Q: One arginine stands out on this target: a long, positively charged side chain with two of the binder's tyrosines resting against it. The target is the restriction endonuclease type IV Mrr domain-containing protein from a Marinimicrobia bacterium, and the binder is a nanobody. Numbering runs straight along each chain as shown.

Target sequence: MINRLIKIDPRKIGLSPRSEILSNAKLQYYIVKDRKSRIIMKDGHQILHQANIIRRRIPGVVITLATSAPVCRKTEAFLGKNGINILSLADLLA

Starting nanobody sequence: QVQLQESGGGLVQAGGSLRLSCAASAALSDFVYVGWYRQAPGKERAAAAAAYGEGYTNAADSVKGRFTISRDNAKNTVYLQMNSLKPEDTAVYYCAAVSQYSPEEFYWGQGTQVTVSS

This is the structural model for those sequences.
């Protein structure tokens, strides 16, 4: 099975041009946060907002946060309760 | 490994209702996503309805207001209530899920046929 990733133009799905979105072209979309600073609750709310924009345009899409940053435990739980998986960016790109 | 088994498909007249069931081999709390897809003859599989996490649901525009996804956690079962059925709803309906433990895997049922006659 090929797990090739494609870049999605964020403007075409209603997101800021600064957003970095990858897809496996098989119903999985990845919101990419490649940074060193910890992902905290403020980021979690932003990520959920972005996920819901994608979900409205692509019913059935599954959203995963792909990040190189640590994620605080509270934010991890918040994202999970809202149906957003988390992967390390290194695991996604390997 | 998660197994999903759909049931409840069949032949129904236009305007009628049908409820599909999807029995899961794992607790529904294990899933970040559960949903229903359908594939009509000659078309690609497309989402019909989805539930994310503990409460957010959506449905494709073509079925919004007519199809409702729900769950019964005690029975590990996801439902699709289909009302005001139309001939264009004729398709094989698939249950799908994504586990929090295997986030890159979609699990699929084998499908159940729904045929809506005019």
């Amino acid at each position: 099975m090929i797990n090739r990733l494609i870049k999605i133009d964020p403007r075409k799905i209603g997101l800021s041009p600064r957003s970095e979105i990858l897809s496996n072209a098989k119903l999985q979309y990845y919101i990419v946060k490649d940074r060193k600073s910890r992902i905290i609750m403020k980021d979690g709310h932003q990520i959920l907002h972005q996920a819901n924009i994608i979900r409205r345009r692509i019913p059935g899409v599954v959203i995963t946060l792909a990040t190189s940053a640590p994620v605080c435990r509270k934010t991890e739980a918040f994202l999970g309760k809202n149906g957003i998986n988390i992967l390390s960016l290194a695991d996604l790109l390997a | 490994q998660v197994q999903l088994q759909e049931s409840g498909g069949g032949l129904v007249q236009a305007g009628g209702s049908l409820r599909l069931s999807c029995a899961a081999s794992a607790a529904l709390s294990d899933f970040v996503y559960v949903g229903w897809y359908r594939q009509a003859p000659g078309k690609e599989r497309a989402a019909a309805a989805a539930a994310y996490g503990e409460g957010y649901t959506n449905a494709a525009d073509s079925v919004k207001g007519r199809f409702t996804i729900s769950r019964d956690n005690a029975k590990n079962t996801v439902y699709l209530q289909m009302n005001s059925l139309k001939p264009e709803d004729t398709a094989v309906y698939y249950c799908a899920a994504v586990s929090q433990y295997s986030p890159e895997e979609f699990y699929w049922g084998q499908g159940t046929q729904v045929t809506v006659s005019s």

Which arginine is it, and what surrounds it?

A: It is target R55, on a helix. Binder Y52 and Y56 lie against it, and the side chain of binder N58 hydrogen-bonds to its backbone. Next to it, target G60 and V62 meet binder Y33, while target L27, Q28 and L87 meet the third loop (CDR3), chiefly P103 and F106. On the far side is a glycine-flanked turn, target G80 to G83, where binder E54 pairs backbone to backbone with K81. The structures and every shift in binding described here are computed predictions, not measurements.

Q: Take the first trial: G to H at position 53, V to A at 98 and S to H at 99. Tell me whether this set affects how the binder binds the target.

A: It seems to: predicted binding weakens greatly, so the starting design stays the best so far. G53 sits close to the target's G80–G83 turn, V98 lies on V62, and S99 is near N85. The altered binder has no dependable modelled pose, so its new contacts can't be described. Histidine's bulk at 53 may crowd the turn, but the three changes can't be separated.

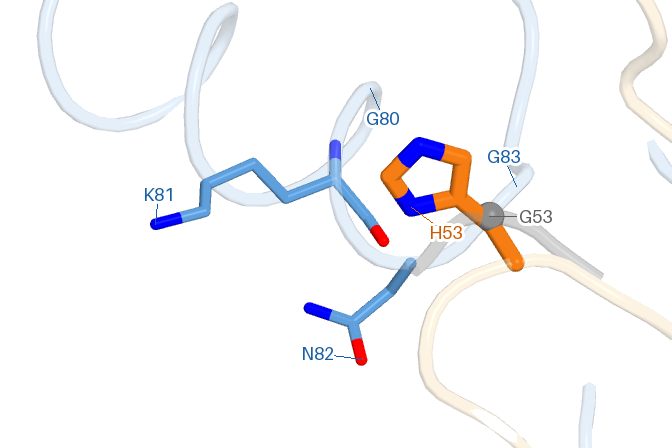
G to H at position 53 beside target G80, K81, N82 and G83, with the old side chain gray, the new one orange and the target's residues blue. Each close-up shows one of several predicted models, with close polar atoms joined by dashes; the text goes by what most predictions agree on, which may be fewer bonds.

Q: Explain what V to T at position 98 does to the binding of the binder.

A: It enhances predicted binding, and T98 carries forward. V98 rests on target V62; T98 gives that up and hydrogen-bonds to target N85 instead. Threonine is about valine's size but has a hydroxyl, which plausibly suits a polar neighbour. Nearby, V32 gains contact with G80 and N58 with P59.

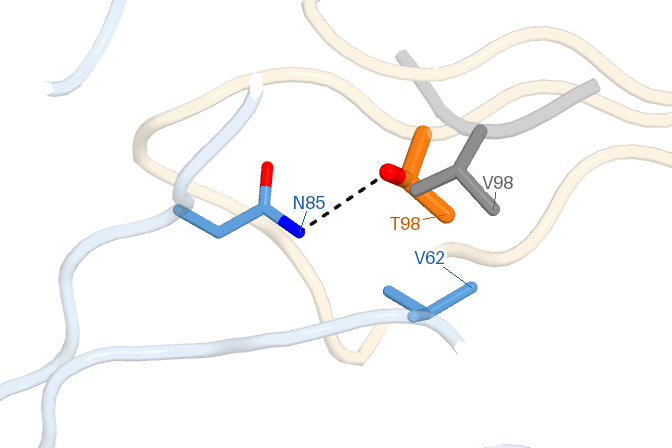
V to T at position 98, with target V62 and N85.

Q: Had the designers chosen E to S at position 104, would the binder have held onto the target more firmly?

A: No, far less firmly, by prediction, and the best design so far keeps E104. That glutamate only grazes target L87 here, and S104 lies loosely near M1, I2 and Q28. Contacts also disappear at a distance: V32 leaves G80, and N58 leaves P59 and the backbone of G60. Serine's shorter, uncharged side chain is a possible cause, though the direct contacts alone don't account for so large a drop.

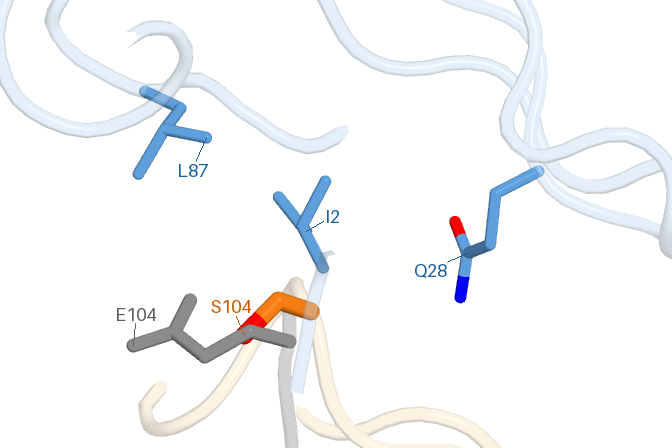
E to S at position 104, with target I2, Q28 and L87.

Q: How would Y to L at position 56, T to A at 98 and Y to F at 101 together change the binder's engagement with the target?

A: They weaken predicted engagement greatly, and none is kept. Before the change, Y56 lies on target R55, T98 hydrogen-bonds to N85, and Y101 both touches and hydrogen-bonds to E76. Afterwards the model settles on no reliable arrangement. Leucine lacks the aromatic ring that Y56 lays against R55, which may contribute, but the trial doesn't isolate it.

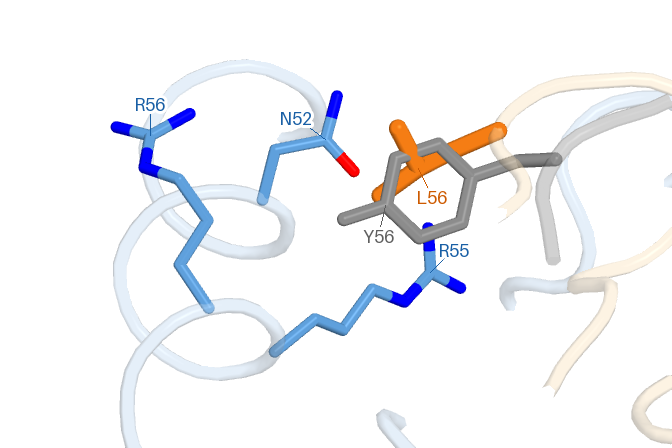
Y to L at position 56, with target N52, R55 and R56.

Q: Can I order V to I at position 32, E to D at 54, S to R at 99 and Q to R at 100 without worrying about losing binding?

A: No, predicted binding drops sharply, and the best design so far is unchanged. Q100 is well embedded: its side chain hydrogen-bonds to the backbones of target E76 and I84, its backbone pairs with I86, and it also touches N85. V32 lies on G80 and G83, and E54 pairs with K81. No trustworthy pose shows what replaces these. A longer, charged arginine at 100 may not fit Q100's place, but any of the four could be at fault.

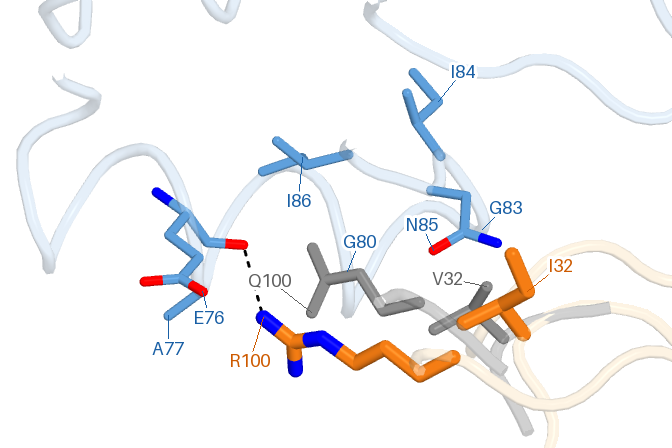
Q to R at position 100 and V to I at 32, with target E76, A77, G80, G83, I84, N85 and I86.

Q: Characterise the effect of Y to F at position 33, T to V at 98 and S to R at 99 on binding to the target.

A: Favourable: predicted binding improves greatly, and all three carry forward. F33 still covers target G60 and V62 but loses the tyrosine's hydrogen bond to G60's backbone. V98 returns to V62, giving up T98's bond to N85, while the backbones of R99 and Y101 now both bond to N85. More nonpolar surface over V62 may help, though the gain belongs to the set. V98 does well here and T98 did well earlier, so neither is best in every setting.

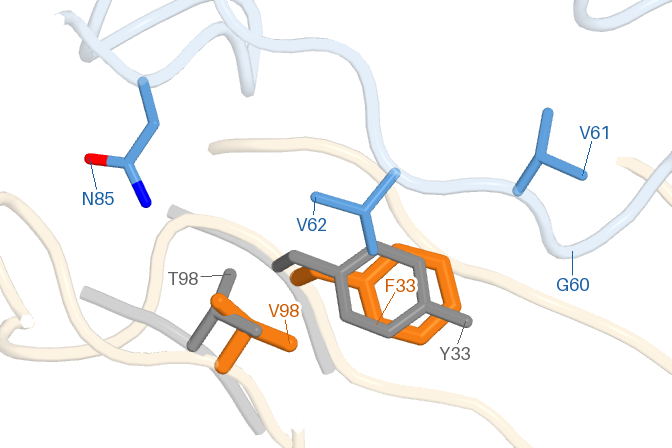
Y to F at position 33 and T to V at 98, with target G60, V61, V62 and N85.

Q: Tell me whether G to A at position 53 affects how the binder binds the target.

A: It seems to: predicted binding weakens greatly, and G53 stays. This is a single change, so the loss is its own. G53 passes close to target G80–G83; A53 presses on N82, and Y52 even gains contacts with V61. The listed contacts therefore don't show a clear loss. The likeliest inference is that even a methyl group takes up room the turn needs.

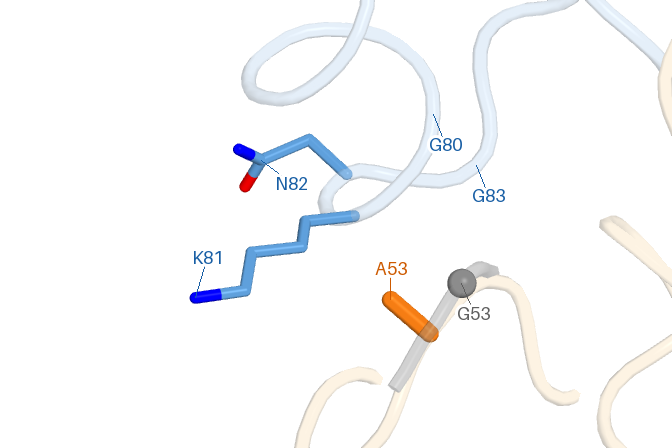
G to A at position 53, with target G80, K81, N82 and G83.

Q: Explain what V to I at position 32, Y to K at 52, E to P at 54 and F to W at 106 do to the binding of the binder.

A: They impair predicted binding severely, so none is adopted. Y52 lies on target R55 and its side chain hydrogen-bonds to G60's backbone; E54 pairs with K81; F106 covers L27, Q28 and V62. The new version has no convincing pose to compare. K52 would put a positive charge where Y52 meets positive R55, a plausible source of repulsion, but four changes share the result.

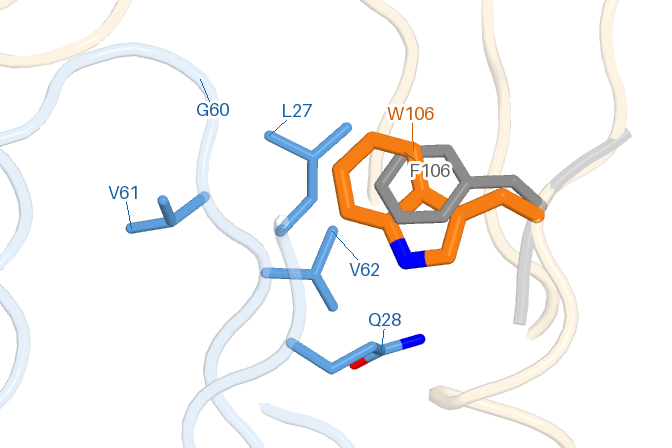
F to W at position 106, laid onto the earlier design's pose, with target L27, Q28, G60, V61 and V62.

Q: Had the designers chosen F to Y at position 33, Y to F at 52, N to R at 58 and R to K at 99, would the binder have held onto the target more firmly?

A: No, much less firmly, according to the predictions, and the best design so far stands. Y52 and N58 both work around target R55: Y52 rests on it and bonds to G60's backbone, while N58 bonds to R55's backbone and touches P59. The model can't place the altered binder with confidence. F52 has no hydroxyl to bond with G60, which may matter, but the trial can't single it out.

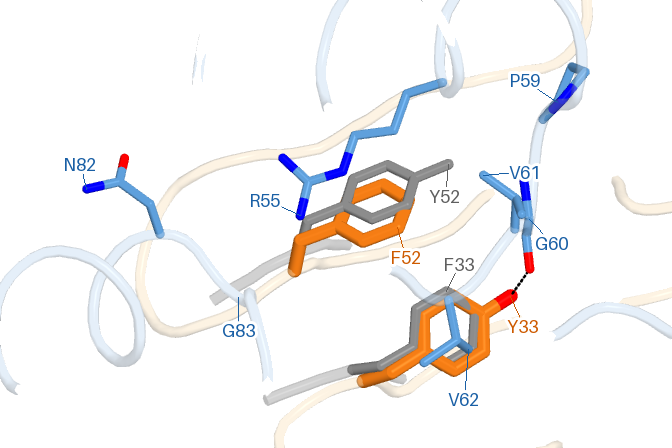
Y to F at position 52 and F to Y at 33, with target R55, P59, G60, V61, V62, N82 and G83.

Q: How would D to S at position 30, V to I at 32, G to F at 55 and S to E at 102 change the binder's engagement with the target?

A: They strengthen predicted engagement, and all four carry forward. I32 keeps V32's contacts with target G83 and N85 and adds G80. F55 comes near K81 and N82, where G55 had no steady contact, and E102 comes near N85. Position 30 touches nothing steadily before or after. Isoleucine's extra carbon may fill space beside the turn, but the credit is shared. V to I at 32 also appears in two sets that fail.

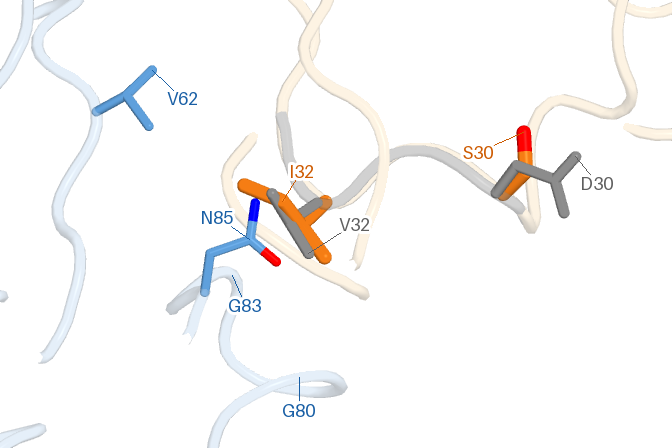
V to I at position 32 and D to S at 30, with target V62, G80, G83 and N85.

Q: Can I order I to V at position 32, E to P at 54 and E to G at 104 without worrying about losing binding?

A: No, predicted binding drops heavily, and the changes are dropped. E104 now touches target I2 and L87 and hydrogen-bonds to Y30; G104 has only a backbone bond to Q28. P54 still touches K81 but loses the backbone pairing. Y56 and N58 also let go of R55. Glycine has no side chain to reach Y30, a likely part of the loss, though not separable from the rest.

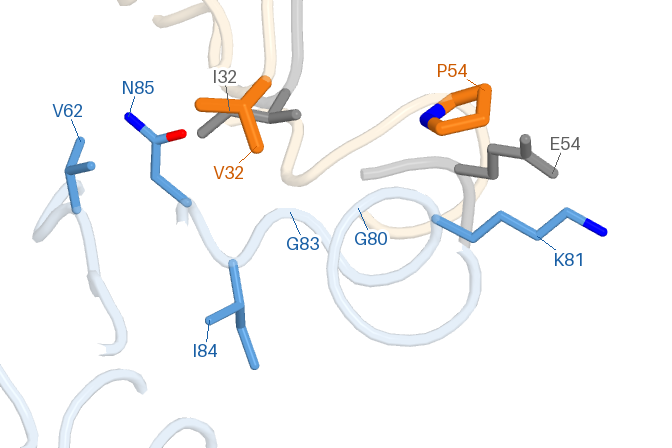
I to V at position 32 and E to P at 54, with target V62, G80, K81, G83, I84 and N85.

Q: Characterise the effect of F to Y at position 55 on binding to the target.

A: Neutral: predicted binding is essentially unaltered, and F55 is retained. F55 lies loosely by target K81 and N82; Y55 makes firmer contact with K81, while E104 loses its contact with L87. Both side chains are large and aromatic, which may be why they are interchangeable here.

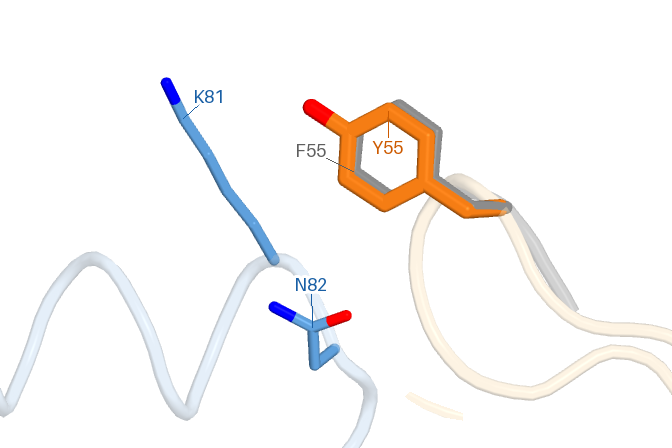
F to Y at position 55, with target K81 and N82.

Q: Tell me whether F to H at position 33, N to D at 58, E to N at 104 and F to P at 106 affect how the binder binds the target.

A: They seem to: predicted binding weakens, and the best design so far holds. H33 keeps target G60 and V62 and adds a bond to G60's backbone. D58, however, loses N58's bond to R55, and P106 only skims Q28 where F106 covers L27, Q28 and V62. N104 touches Y30 but loses its hydrogen bond and the contacts with I2 and L87. Asparagine's shorter, uncharged side chain may explain that local loss, not necessarily the whole result.

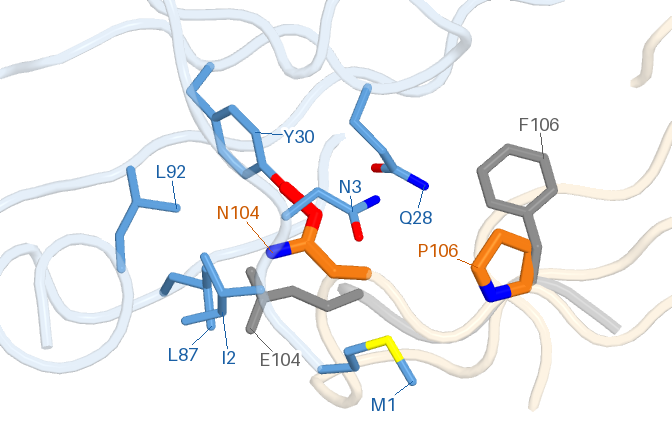
E to N at position 104 and F to P at 106, with target M1, I2, N3, Q28, Y30, L87 and L92.

Q: Explain what F to T at position 33, Y to W at 56, E to R at 102 and F to W at 106 do to the binding of the binder.

A: They leave predicted binding about unchanged, and the best design so far isn't replaced. T33 keeps target V62 but not G60. W56 leaves R55 for L48, N52 and N82, with a hydrogen bond to N82. W106 keeps L27 and V62, and R102 stays near N85, as E102 does. P103 loses N85 and L87. Gains and losses may offset one another, so no single change is shown to be harmless.

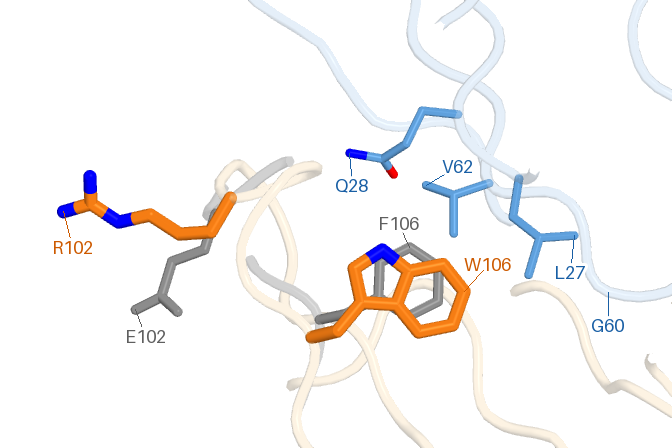
F to W at position 106 and E to R at 102, with target L27, Q28, G60 and V62.

Q: Had the designers chosen G to D at position 53, would the binder have held onto the target more firmly?

A: No, far less firmly, in the predictions, and G53 remains. Here too the change is alone. G53 runs close to target G80–G83, and with D53 no stable pose emerges. Aspartate's negative charge might seem welcome near K81, yet the prediction is poor. Lack of room for a side chain is the simpler inference, and it fits A and H at this position as well.

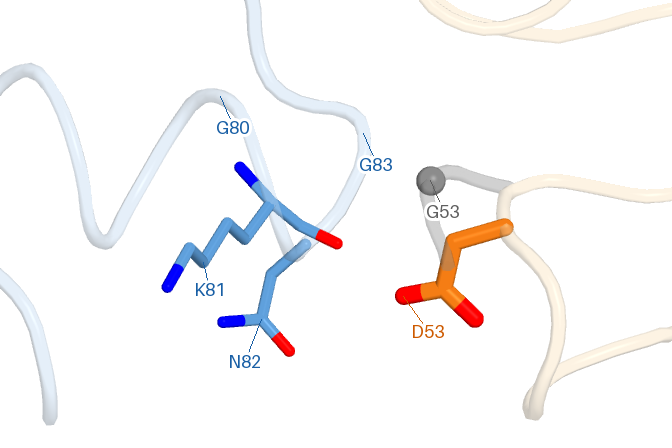
G to D at position 53, laid onto the earlier design's pose, with target G80, K81, N82 and G83.

Q: How would Y to G at position 101, E to R at 105 and F to A at 106 change the binder's engagement with the target?

A: They leave predicted engagement about the same, and the best design so far stays. G101 loses the hydrogen bond to target E76 but keeps its backbone bond to N85. A106 barely reaches L27, where F106 covers L27, Q28 and V62. R105 drops a loose contact with Q28. The contacts don't explain why so much lost surface costs so little.

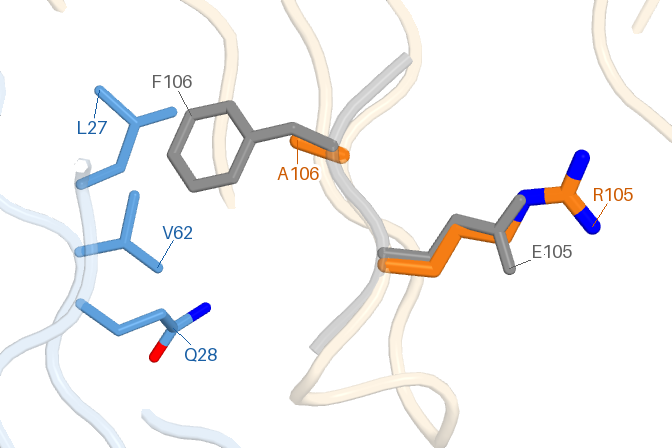
F to A at position 106 and E to R at 105, with target L27, Q28 and V62.

Q: Can I order E to S at position 54, R to P at 99, P to F at 103 and E to R at 104 without worrying about losing binding?

A: No, predicted binding likely drops, and none is kept. S54 retains the backbone pairing with target K81. P99 loses the backbone bond to N85. F103 keeps L87 and its backbone bond to Q28, and gains Y30, but leaves N85. R104 swaps E104's bond to Y30 for one to L92's backbone. Reversing the charge at 104 may hurt, though the set doesn't prove it.

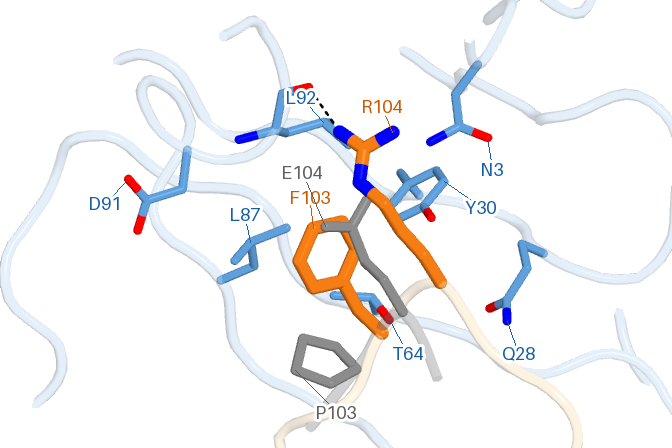
P to F at position 103 and E to R at 104, with target N3, Q28, Y30, T64, L87, D91 and L92.

Q: Characterise the effect of R to F at position 99 on binding to the target.

A: Unfavourable: predicted binding suffers, and R99 stays. The change is alone, so the loss is its own. F99 keeps the backbone bond to target N85, but neighbouring Y101 loses its own. That is the only recorded difference, and it may not be the full explanation.

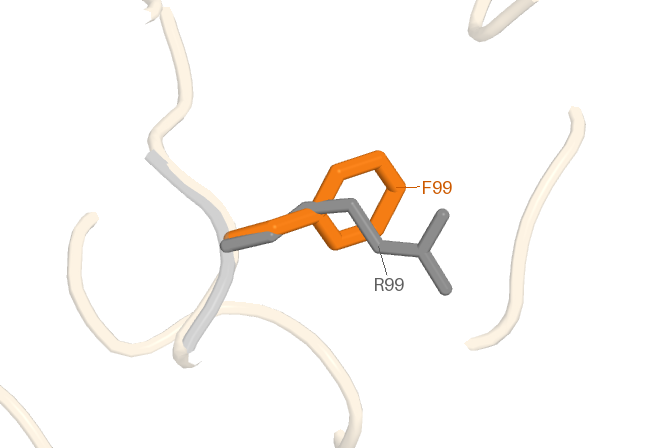
R to F at position 99, where no target residue is close enough to be drawn.

Q: Tell me whether E to Y at position 54, Y to W at 56, P to Y at 103 and E to D at 105 affect how the binder binds the target.

A: They seem to: predicted binding weakens, and the best design so far is kept. Y54 preserves the pairing and contact with target K81. W56 trades R55 for N52. Y103 keeps L87 and the backbone bond to Q28 but leaves N85, and E104 loses L87. Tyrosine's different shape at 103 may disturb that corner, but the blame is shared.

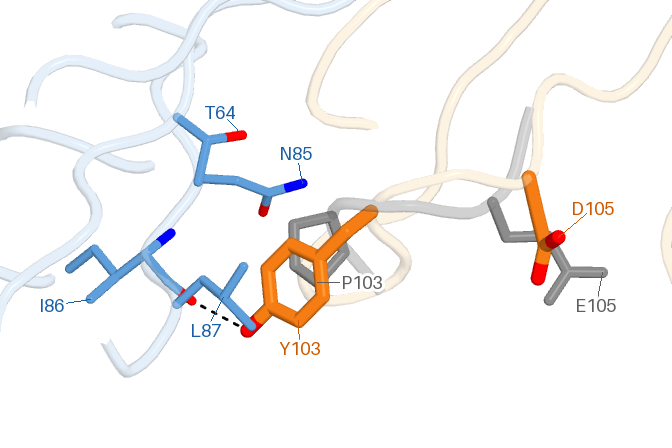
P to Y at position 103 and E to D at 105, with target T64, N85, I86 and L87.

Q: Which design is the overall best, and how does it differ from the start?

A: It is the one that gains S30, I32, F55 and E102 on top of F33 and R99. V98 is back to its starting residue. Its predicted binding is far better than the start's.

Final nanobody sequence: QVQLQESGGGLVQAGGSLRLSCAASAALSSFIFVGWYRQAPGKERAAAAAAYGEFYTNAADSVKGRFTISRDNAKNTVYLQMNSLKPEDTAVYYCAAVRQYEPEEFYWGQGTQVTVSS

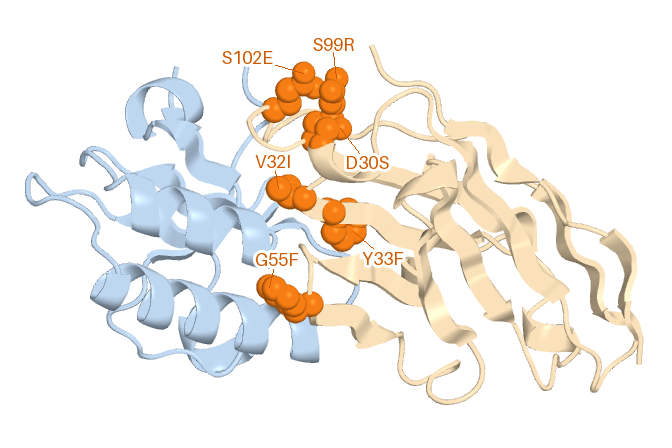
The whole final complex, with the target pale blue, the binder pale orange and the side chains that differ from the start as orange spheres.

Q: What, then, does this target want from a binder?

A: The predictions most clearly favor glycine at 53, against the target's G80–G83 turn: A and D each fail alone, and H fails in a set. They also favor a glutamate at 104, able to reach Y30, I2 and L87; S fails alone, and G, N and R all sit in losing sets. R99 is preferred to F, for reasons the contacts leave partly open.

Around R55, the best design uses aromatic Y52 and Y56 with polar N58. Replacements at 52 and 58 appear only in losing sets, while W56 appears in one neutral set and one losing set. Over G60 and V62, it uses nonpolar F33 and V98. T98 also works in the starting context, but A98 appears only in failures. Beside the turn, I32 and a large aromatic at 55 serve well, with F and Y equivalent there.

E54 and P103 are best left alone, since every set that alters them loses, though none isolates them. F106 covers much of the L27, Q28 and V62 patch, yet W and A each appear in a neutral set, so its importance is uncertain. Above all, the predictions advise against adding a side chain at 53 or shortening E104.